# Tuning a minibinder against an Rrf2 family protein

The binder covers a largely helical surface on an Rrf2 family protein from Bacillota. The patch is rich in arginine and lysine, includes an exposed glycine, and extends onto neighboring loops and strands. All structures and binding effects described here come from computation, and none was measured in the laboratory.

Target sequence: MQLNRTTDYVVRIVYFLSNENRIFTSEEISEAIGCSRGYVISILRKLSKEGLVEVIRGVKGGFRLKKRPDAISLFDVIKIMEDTICINQCLNEEENCNLKATDYCPVRRFYLSLQEQIESELKHMTFEMLRKSGGGADRIF

Starting binder, 90 residues: GGLTEEKLKKVLKKFMDGDLPGFYYDKKEKKFKVAVNPDKEVELSPEDLKKLVEALKEAGYLEEFVEIVKESDFTEDELKEIMEIVKEVQ

Here is the predicted structure of the unmutated complex.
Amino acid sequence: MQLNRTTDYVVRIVYFLSNENRIFTSEEISEAIGCSRGYVISILRKLSKEGLVEVIRGVKGGFRLKKRPDAISLFDVIKIMEDTICINQCLNEEENCNLKATDYCPVRRFYLSLQEQIESELKHMTFEMLRKSGGGADRIF
Amino acid sequence: GGLTEEKLKKVLKKFMDGDLPGFYYDKKEKKFKVAVNPDKEVELSPEDLKKLVEALKEAGYLEEFVEIVKESDFTEDELKEIMEIVKEVQ
Repeated sequence: MQLNRTTDYVVRIVYFLSNENRIFTSEEISEAIGCSRGYVISILRKLSKEGLVEVIRGVKGGFRLKKRPDAISLFDVIKIMEDTICINQCLNEEENCNLKATDYCPVRRFYLSLQEQIESELKHMTFEMLRKSGGGADRIF
Repeated sequence: GGLTEEKLKKVLKKFMDGDLPGFYYDKKEKKFKVAVNPDKEVELSPEDLKKLVEALKEAGYLEEFVEIVKESDFTEDELKEIMEIVKEVQ
């Protein structure tokens, strides 16, 4: 299971916006994330269409989160950017392995359980929790 | 200009994929710019911008382009300049 590269940038942007409840310019976000300002704008526009970010126009304009960080989970962001987060396509597919189907039930049941645990963990991990666990300025990022 | 045929194709591909690129005006350099990947930006002269808008119209993405521009952080004057080019292409 590997997230696409754009999803990684999107998570970083949302995390950055969650640290302060203020309007950020695209230039500020670009410098903090380390990617081009135009690419940041494309991501922010997508987040705005999905209801996570608002665009503020005018002299003091920019971007900010439209929802509180405790109302945004990693799952919310990843789901927007990924068509699926299934760890194994075989989980929801009849691979037509009907011989010894009982031999595969315990494995499929475990994978389904693991998938549910992964989704649950992502749904419970909010950007408020991530912000608090970061402990301030210096993060792993 | 800065908008080569290769770069134009990359911008068009973003519209085709629904992964609409980001446009902005660099006030320090006084140039319009568009980005198609995290690391590289294309500088757009007025002629480049017109060529891009013409290509977008021909490909059927002019309305999406207008939406992007209106949702970007352009000033009124910058937006007016872009929209005049759009009108000339129509």

At the start, the binder's Tyr24 and Ala35 lie against target Gly38, while its Pro38, Asp39 and Glu41 meet the target from a loop. Its third helix runs past target Arg45 and Arg57. Below, residues belong to the binder unless marked as the target's, and each mutant is built on the current lead, the best design so far.

## Glu41Arg and Glu67His

Glu41 rests on target Ser36 and hydrogen-bonds to the backbone of target Arg37 and Gly38. Glu67, in helix 3, grazes target Lys49. Predicted affinity falls sharply, and no reliable pose emerges. Arginine cannot accept backbone hydrogen bonds as a carboxylate does, a plausible cause, though His67 may contribute.

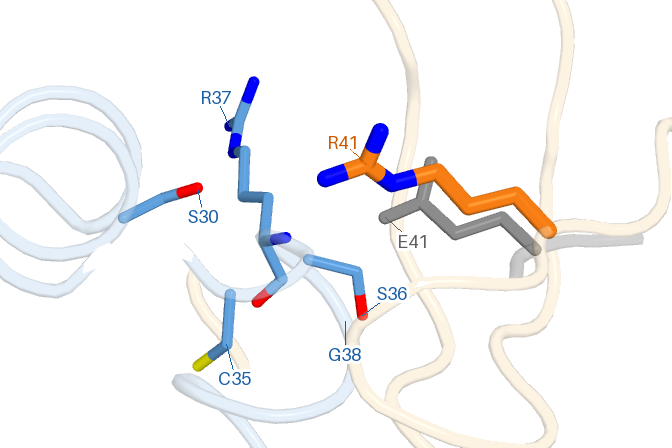
Glu41Arg overlaid on the earlier pose near target Ser36, Arg37 and Gly38, with the old side chain gray, the new one orange and target residues blue. These views use one predicted model apiece and draw its polar contacts as dashes; the text follows the consensus of the predictions, so the two can differ.

## Glu67Gln and Glu71Asp

In helix 3, Glu67 lightly touches target Lys49, and Glu71 skims target Arg45, Val55 and Arg57. The mutant scores about level with the current lead and is not kept. Gln67 has no lasting contact, and Asp71 just reaches target Val55. Gains elsewhere, including a salt bridge from Lys28 to target Glu27, may offset contacts lost with target Tyr39 and Ser26.

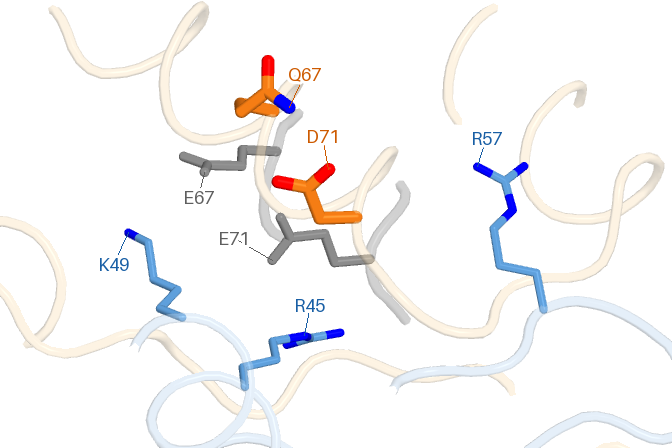
Glu71Asp and Glu67Gln with target Arg45, Lys49 and Arg57.

## Tyr24Glu and Glu67Asp

Tyr24, in strand 1, lies across target Arg37, Gly38 and Ile41, while Glu67 brushes target Lys49. This mutant is expected to be a much weaker binder and cannot be placed with confidence. Glycine leaves a flat spot that an aromatic ring covers well, so losing the ring is the likelier cause, although the mutations are not separated.

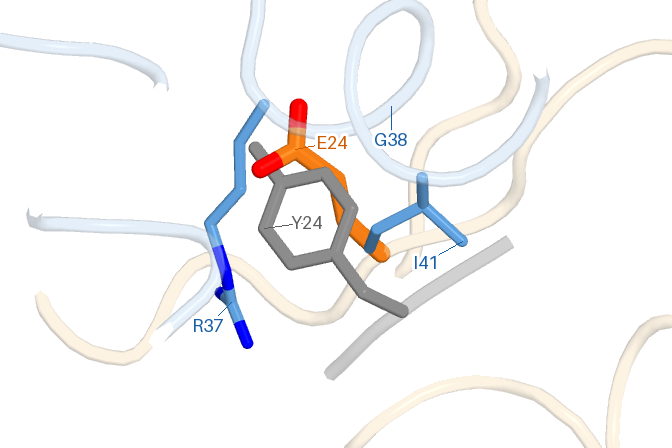
Tyr24Glu with target Arg37, Gly38 and Ile41.

## Glu71Asp

Glu71, in marginal contact with target Arg45, Val55 and Arg57, is shortened by one carbon. Predicted affinity hardly moves, and the starting design stays. Asp71 sits against target Arg45 and forms a salt bridge with target Lys49. Exposed ion pairs compete with water, which may be why this one adds so little.

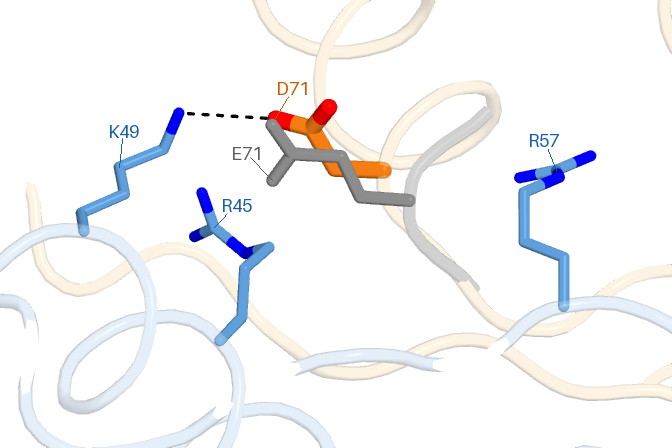
Glu71Asp with target Arg45, Lys49 and Arg57.

## Lys70Glu and Glu71Asp

Lys70, in helix 3, hydrogen-bonds through its backbone to target Arg57, beside the loosely engaged Glu71. The pair scores above the current lead, and both mutations are carried forward. Glu70 keeps the backbone bond, and Asp71 again meets target Arg45 and Lys49. Since Glu71Asp alone is neutral, the gain points to Lys70Glu, by itself or with Asp71. Reversing the charge probably suits this basic surface.

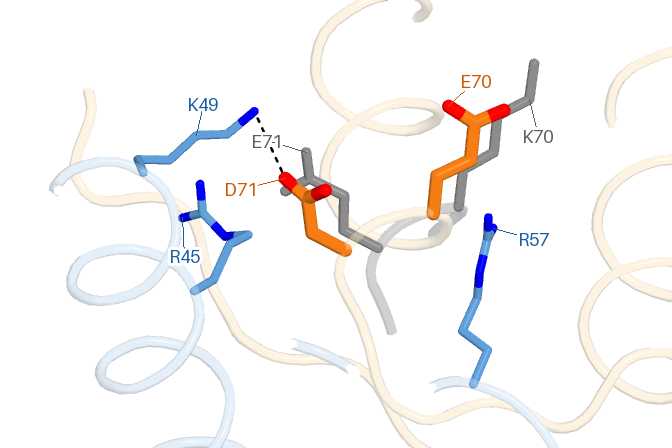
Glu71Asp and Lys70Glu with target Arg45, Lys49 and Arg57.

## Met16Ala, Lys40Glu and Asp71Glu

Met16 in helix 1 and Lys40 in a loop have no persistent target contact, whereas Asp71 engages target Arg45 and Lys49. Predicted binding is essentially unchanged, so the current lead stands. Ala16 and Glu40 stay unengaged, and Glu71 forms salt bridges with target Arg45 and Lys49. Either acid seems to serve at position 71.

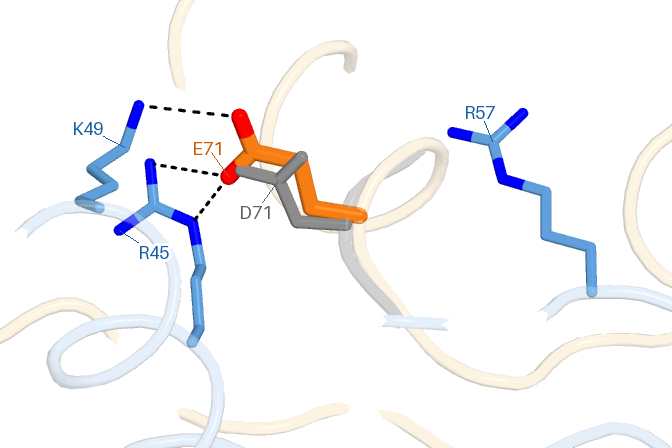
Asp71Glu with target Arg45, Lys49 and Arg57.

## Tyr24Trp and Asp39Tyr

Tyr24 covers target Arg37, Gly38 and Ile41. Asp39, initially paired with target Arg5, only grazes target Ser36 in the current lead. The mutant scores far below that lead, with no trustworthy pose. Tryptophan may be too bulky for the tyrosine's site, but removing an acid near a basic surface could also matter.

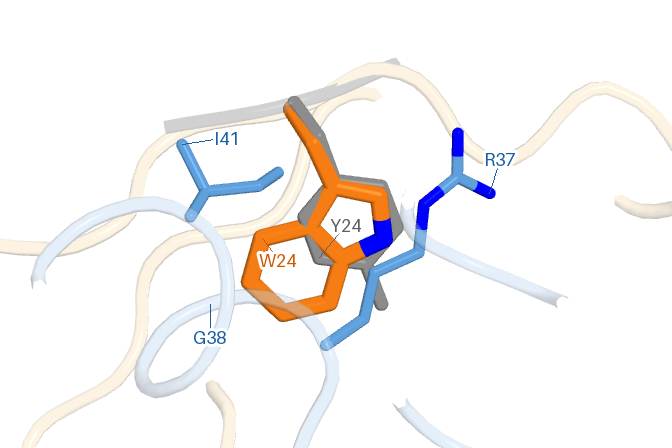
Tyr24Trp with target Arg37, Gly38 and Ile41.

## Phe23Leu, Glu41Tyr and Ile68Asp

Phe23, in strand 1, brushes target Ile41. Glu41 bonds to the backbone of target Arg37 and Gly38, and Ile68, in helix 3, leans on target Arg45. Predicted affinity drops steeply, leaving the binding mode uncertain. Losing the Glu41 carboxylate is again a suspect, though any of these mutations could be responsible.

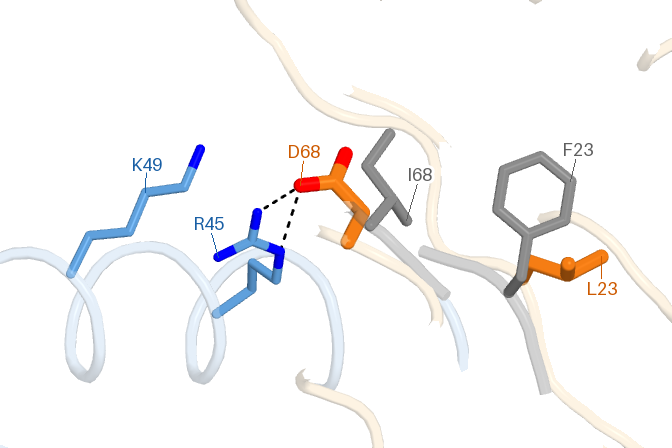
Ile68Asp and Phe23Leu with target Arg45 and Lys49.

## Leu20Asp and Gly22Tyr

The loop residue Leu20 makes a backbone hydrogen bond to target Arg45, and Gly22, in strand 1, skims target Gly38, Ile41 and Ser42. A far weaker binder is expected, and no dependable pose is found. Tyrosine may not fit where glycine lets the chains approach, and aspartate may disturb the loop.

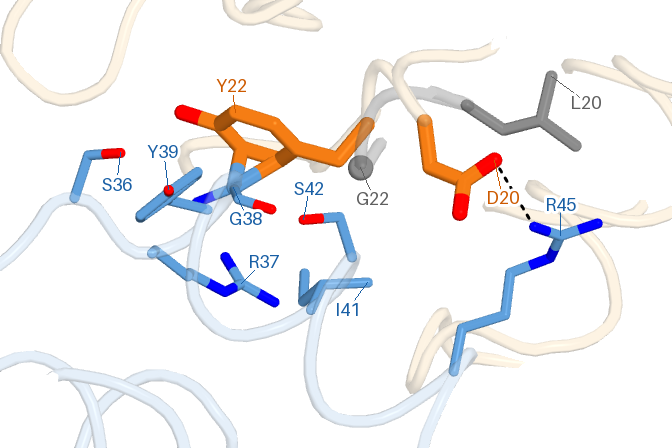
Gly22Tyr and Leu20Asp with target Gly38, Ile41, Ser42 and Arg45.

## Pro21Glu

Pro21, in the loop before strand 1, makes only glancing contact with target Ser42. With this single mutation, predicted affinity falls a long way and the pose becomes unreliable. So slight a contact does not explain the loss. Proline's rigid ring may instead hold the loop in a shape that fits the target.

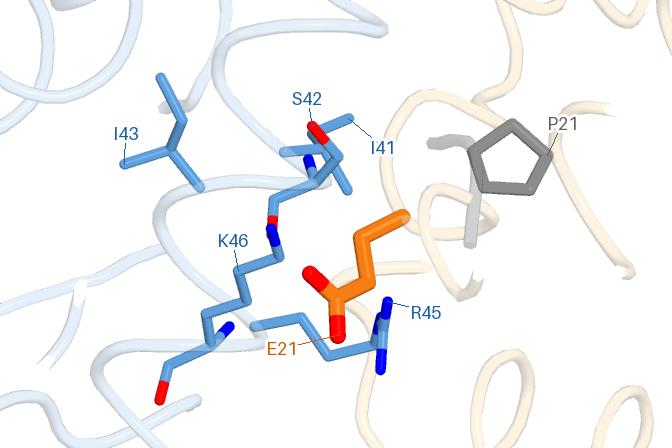
Pro21Glu overlaid on the earlier pose near target Ser42, Arg45 and Lys46.

## Gly22Tyr and Tyr24Phe

Gly22 lies just within reach of target Gly38, Ile41 and Ser42, and Tyr24 rests on target Arg37, Gly38 and Ile41. The result scores far below the current lead and has no convincing placement. Both mutants carrying Gly22Tyr fare badly, which suggests crowding, but a role for the Tyr24 hydroxyl cannot be excluded.

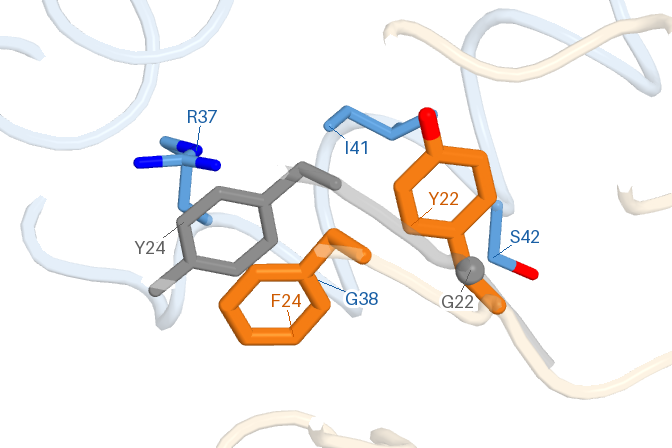
Gly22Tyr and Tyr24Phe with target Arg37, Gly38, Ile41 and Ser42.

## Ile68Ala

Ile68 presses against target Arg45 from helix 3. The alanine mutant is expected to be a stronger binder and becomes the current lead. Ala68 scarcely touches that arginine, while the loop residue Asp73 regains a salt bridge with target Arg37 seen in the starting design. A smaller side chain may let the helix and following loop settle more favorably.

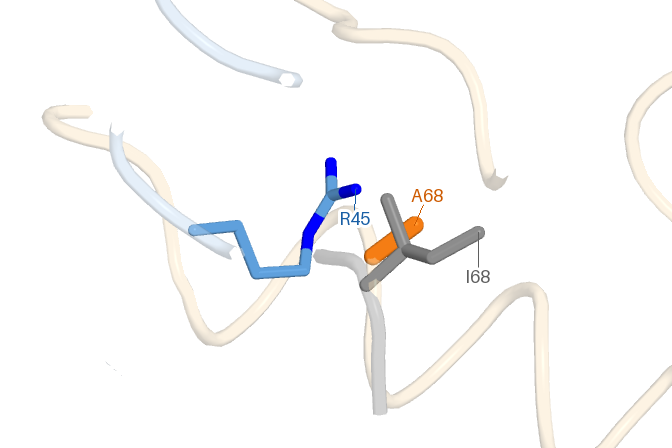
Ile68Ala with target Arg45.

## Lys14Met, Asp48Glu and Val69Ala

These residues sit in helices 1, 2 and 3, respectively, and none holds a steady contact with the target. Predicted affinity rises, and all three mutations are kept. The new side chains also stay off the target, but Leu20 gains a backbone hydrogen bond to target Ser42 and nestles against target Lys46 and Lys49. Asn37 and Pro38 lose backbone bonds to target Ser36. The effect is probably an indirect shift in fit, and no single mutation can be credited.

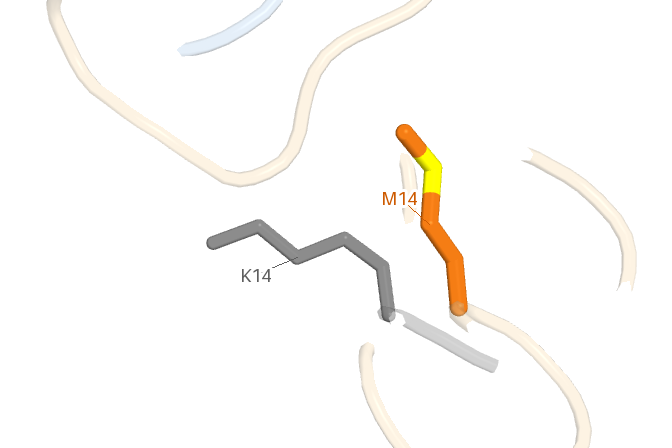
Lys14Met, with no target residue close enough to draw.

## Val36Leu

Val36, in the loop after strand 2, lightly touches target Tyr39 and Ser42. The mutant scores on a par with the current lead and is set aside. Leu36 has no stable contact, while Pro38 recovers its backbone bond to target Ser36, which suggests that this bond is not decisive.

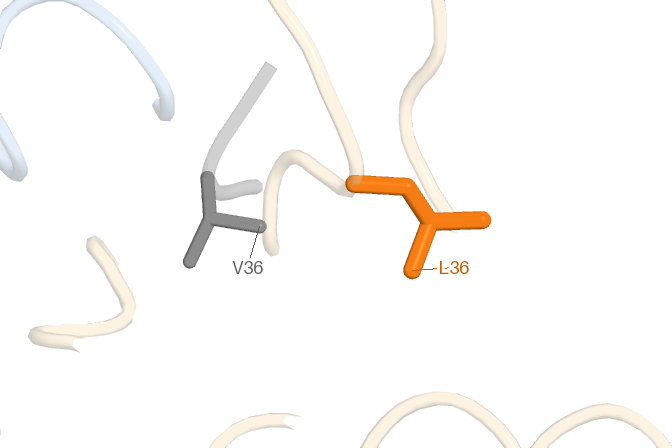
Val36Leu, with the old binder overlaid on the new pose and no target residue near enough to show.

## Asp17Asn and Phe32Tyr

Neither Asp17 in helix 1 nor Phe32 in strand 2 consistently meets the target. Predicted affinity holds steady, and the current lead is retained. The replacements stay out of the interface too, and the fold appears to tolerate these conservative changes.

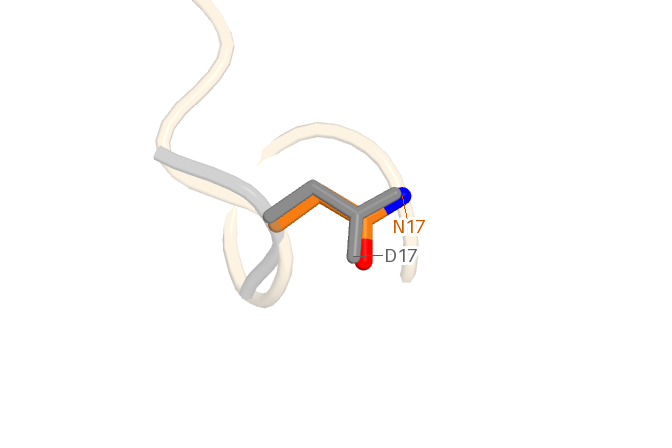
Asp17Asn, with no target residue within drawing range.

## Tyr25Phe and Pro38Asn

Tyr25, in strand 1, grazes target Arg37, and Pro38 lies against target Arg5, Tyr9 and Tyr39. The mutant is expected to bind about as well as the current lead and is not adopted. Phe25 keeps the light contact. Asn38 hydrogen-bonds to target Tyr9 and the backbone of target Ser36, and rests on target Cys35 and Tyr39. Glu67 gains a salt bridge to target Arg45 as Asp39 loses its own to target Arg5, so the changes may cancel.

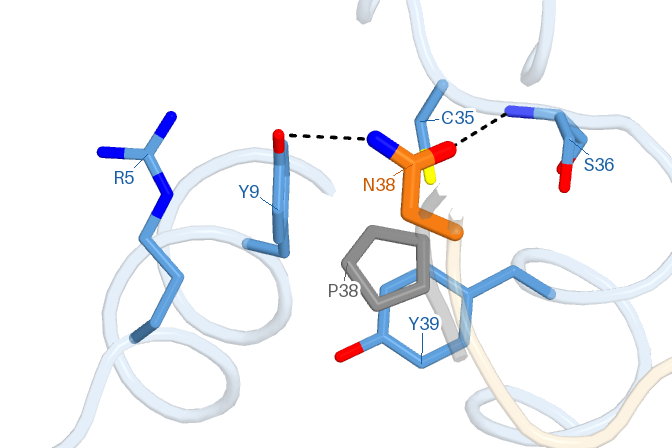
Pro38Asn with target Arg5, Tyr9, Cys35, Ser36 and Tyr39.

## The final design

The best design carries Lys14Met, Asp48Glu, Ile68Ala, Val69Ala, Lys70Glu and Glu71Asp. It is expected to be a much stronger binder than the starting design, and its interface is modelled with confidence.

Final sequence: GGLTEEKLKKVLKMFMDGDLPGFYYDKKEKKFKVAVNPDKEVELSPEELKKLVEALKEAGYLEEFVEAAEDSDFTEDELKEIMEIVKEVQ

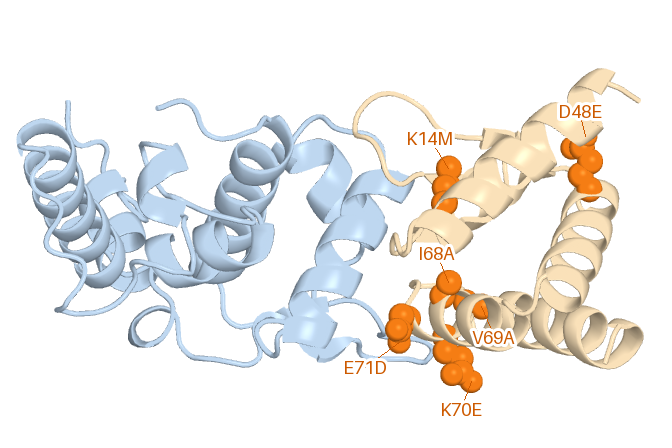
The final complex, with the target pale blue, the binder pale orange and side chains that differ from the start as orange spheres.

## What this target wants from a binder

The predictions favor a close fit around target Gly38, with Tyr24 covering it, Ala35 alongside and the Glu41 carboxylate bonding to the target backbone. Nearby, they favor a nonpolar Leu20 against target Arg45, Lys46 and Lys49, followed by a rigid Pro21 and a minimal Gly22. Of these binder positions, only Pro21 is tested in isolation.

Acidic side chains suit the basic surroundings. In the final model, Asp39 pairs with target Arg5, Glu67 with target Lys49, Asp71 with target Arg45 and Arg57, and Asp73 with target Arg37. Glutamate appears preferable to lysine at position 70, and alanine to isoleucine at 68, while position 71 accepts either acid.

The predictions argue against adding acids indiscriminately, especially in place of Pro21 or Tyr24. They also caution against a bulky residue at position 22, a different ring at 24, or the loss of the carboxylate at 41.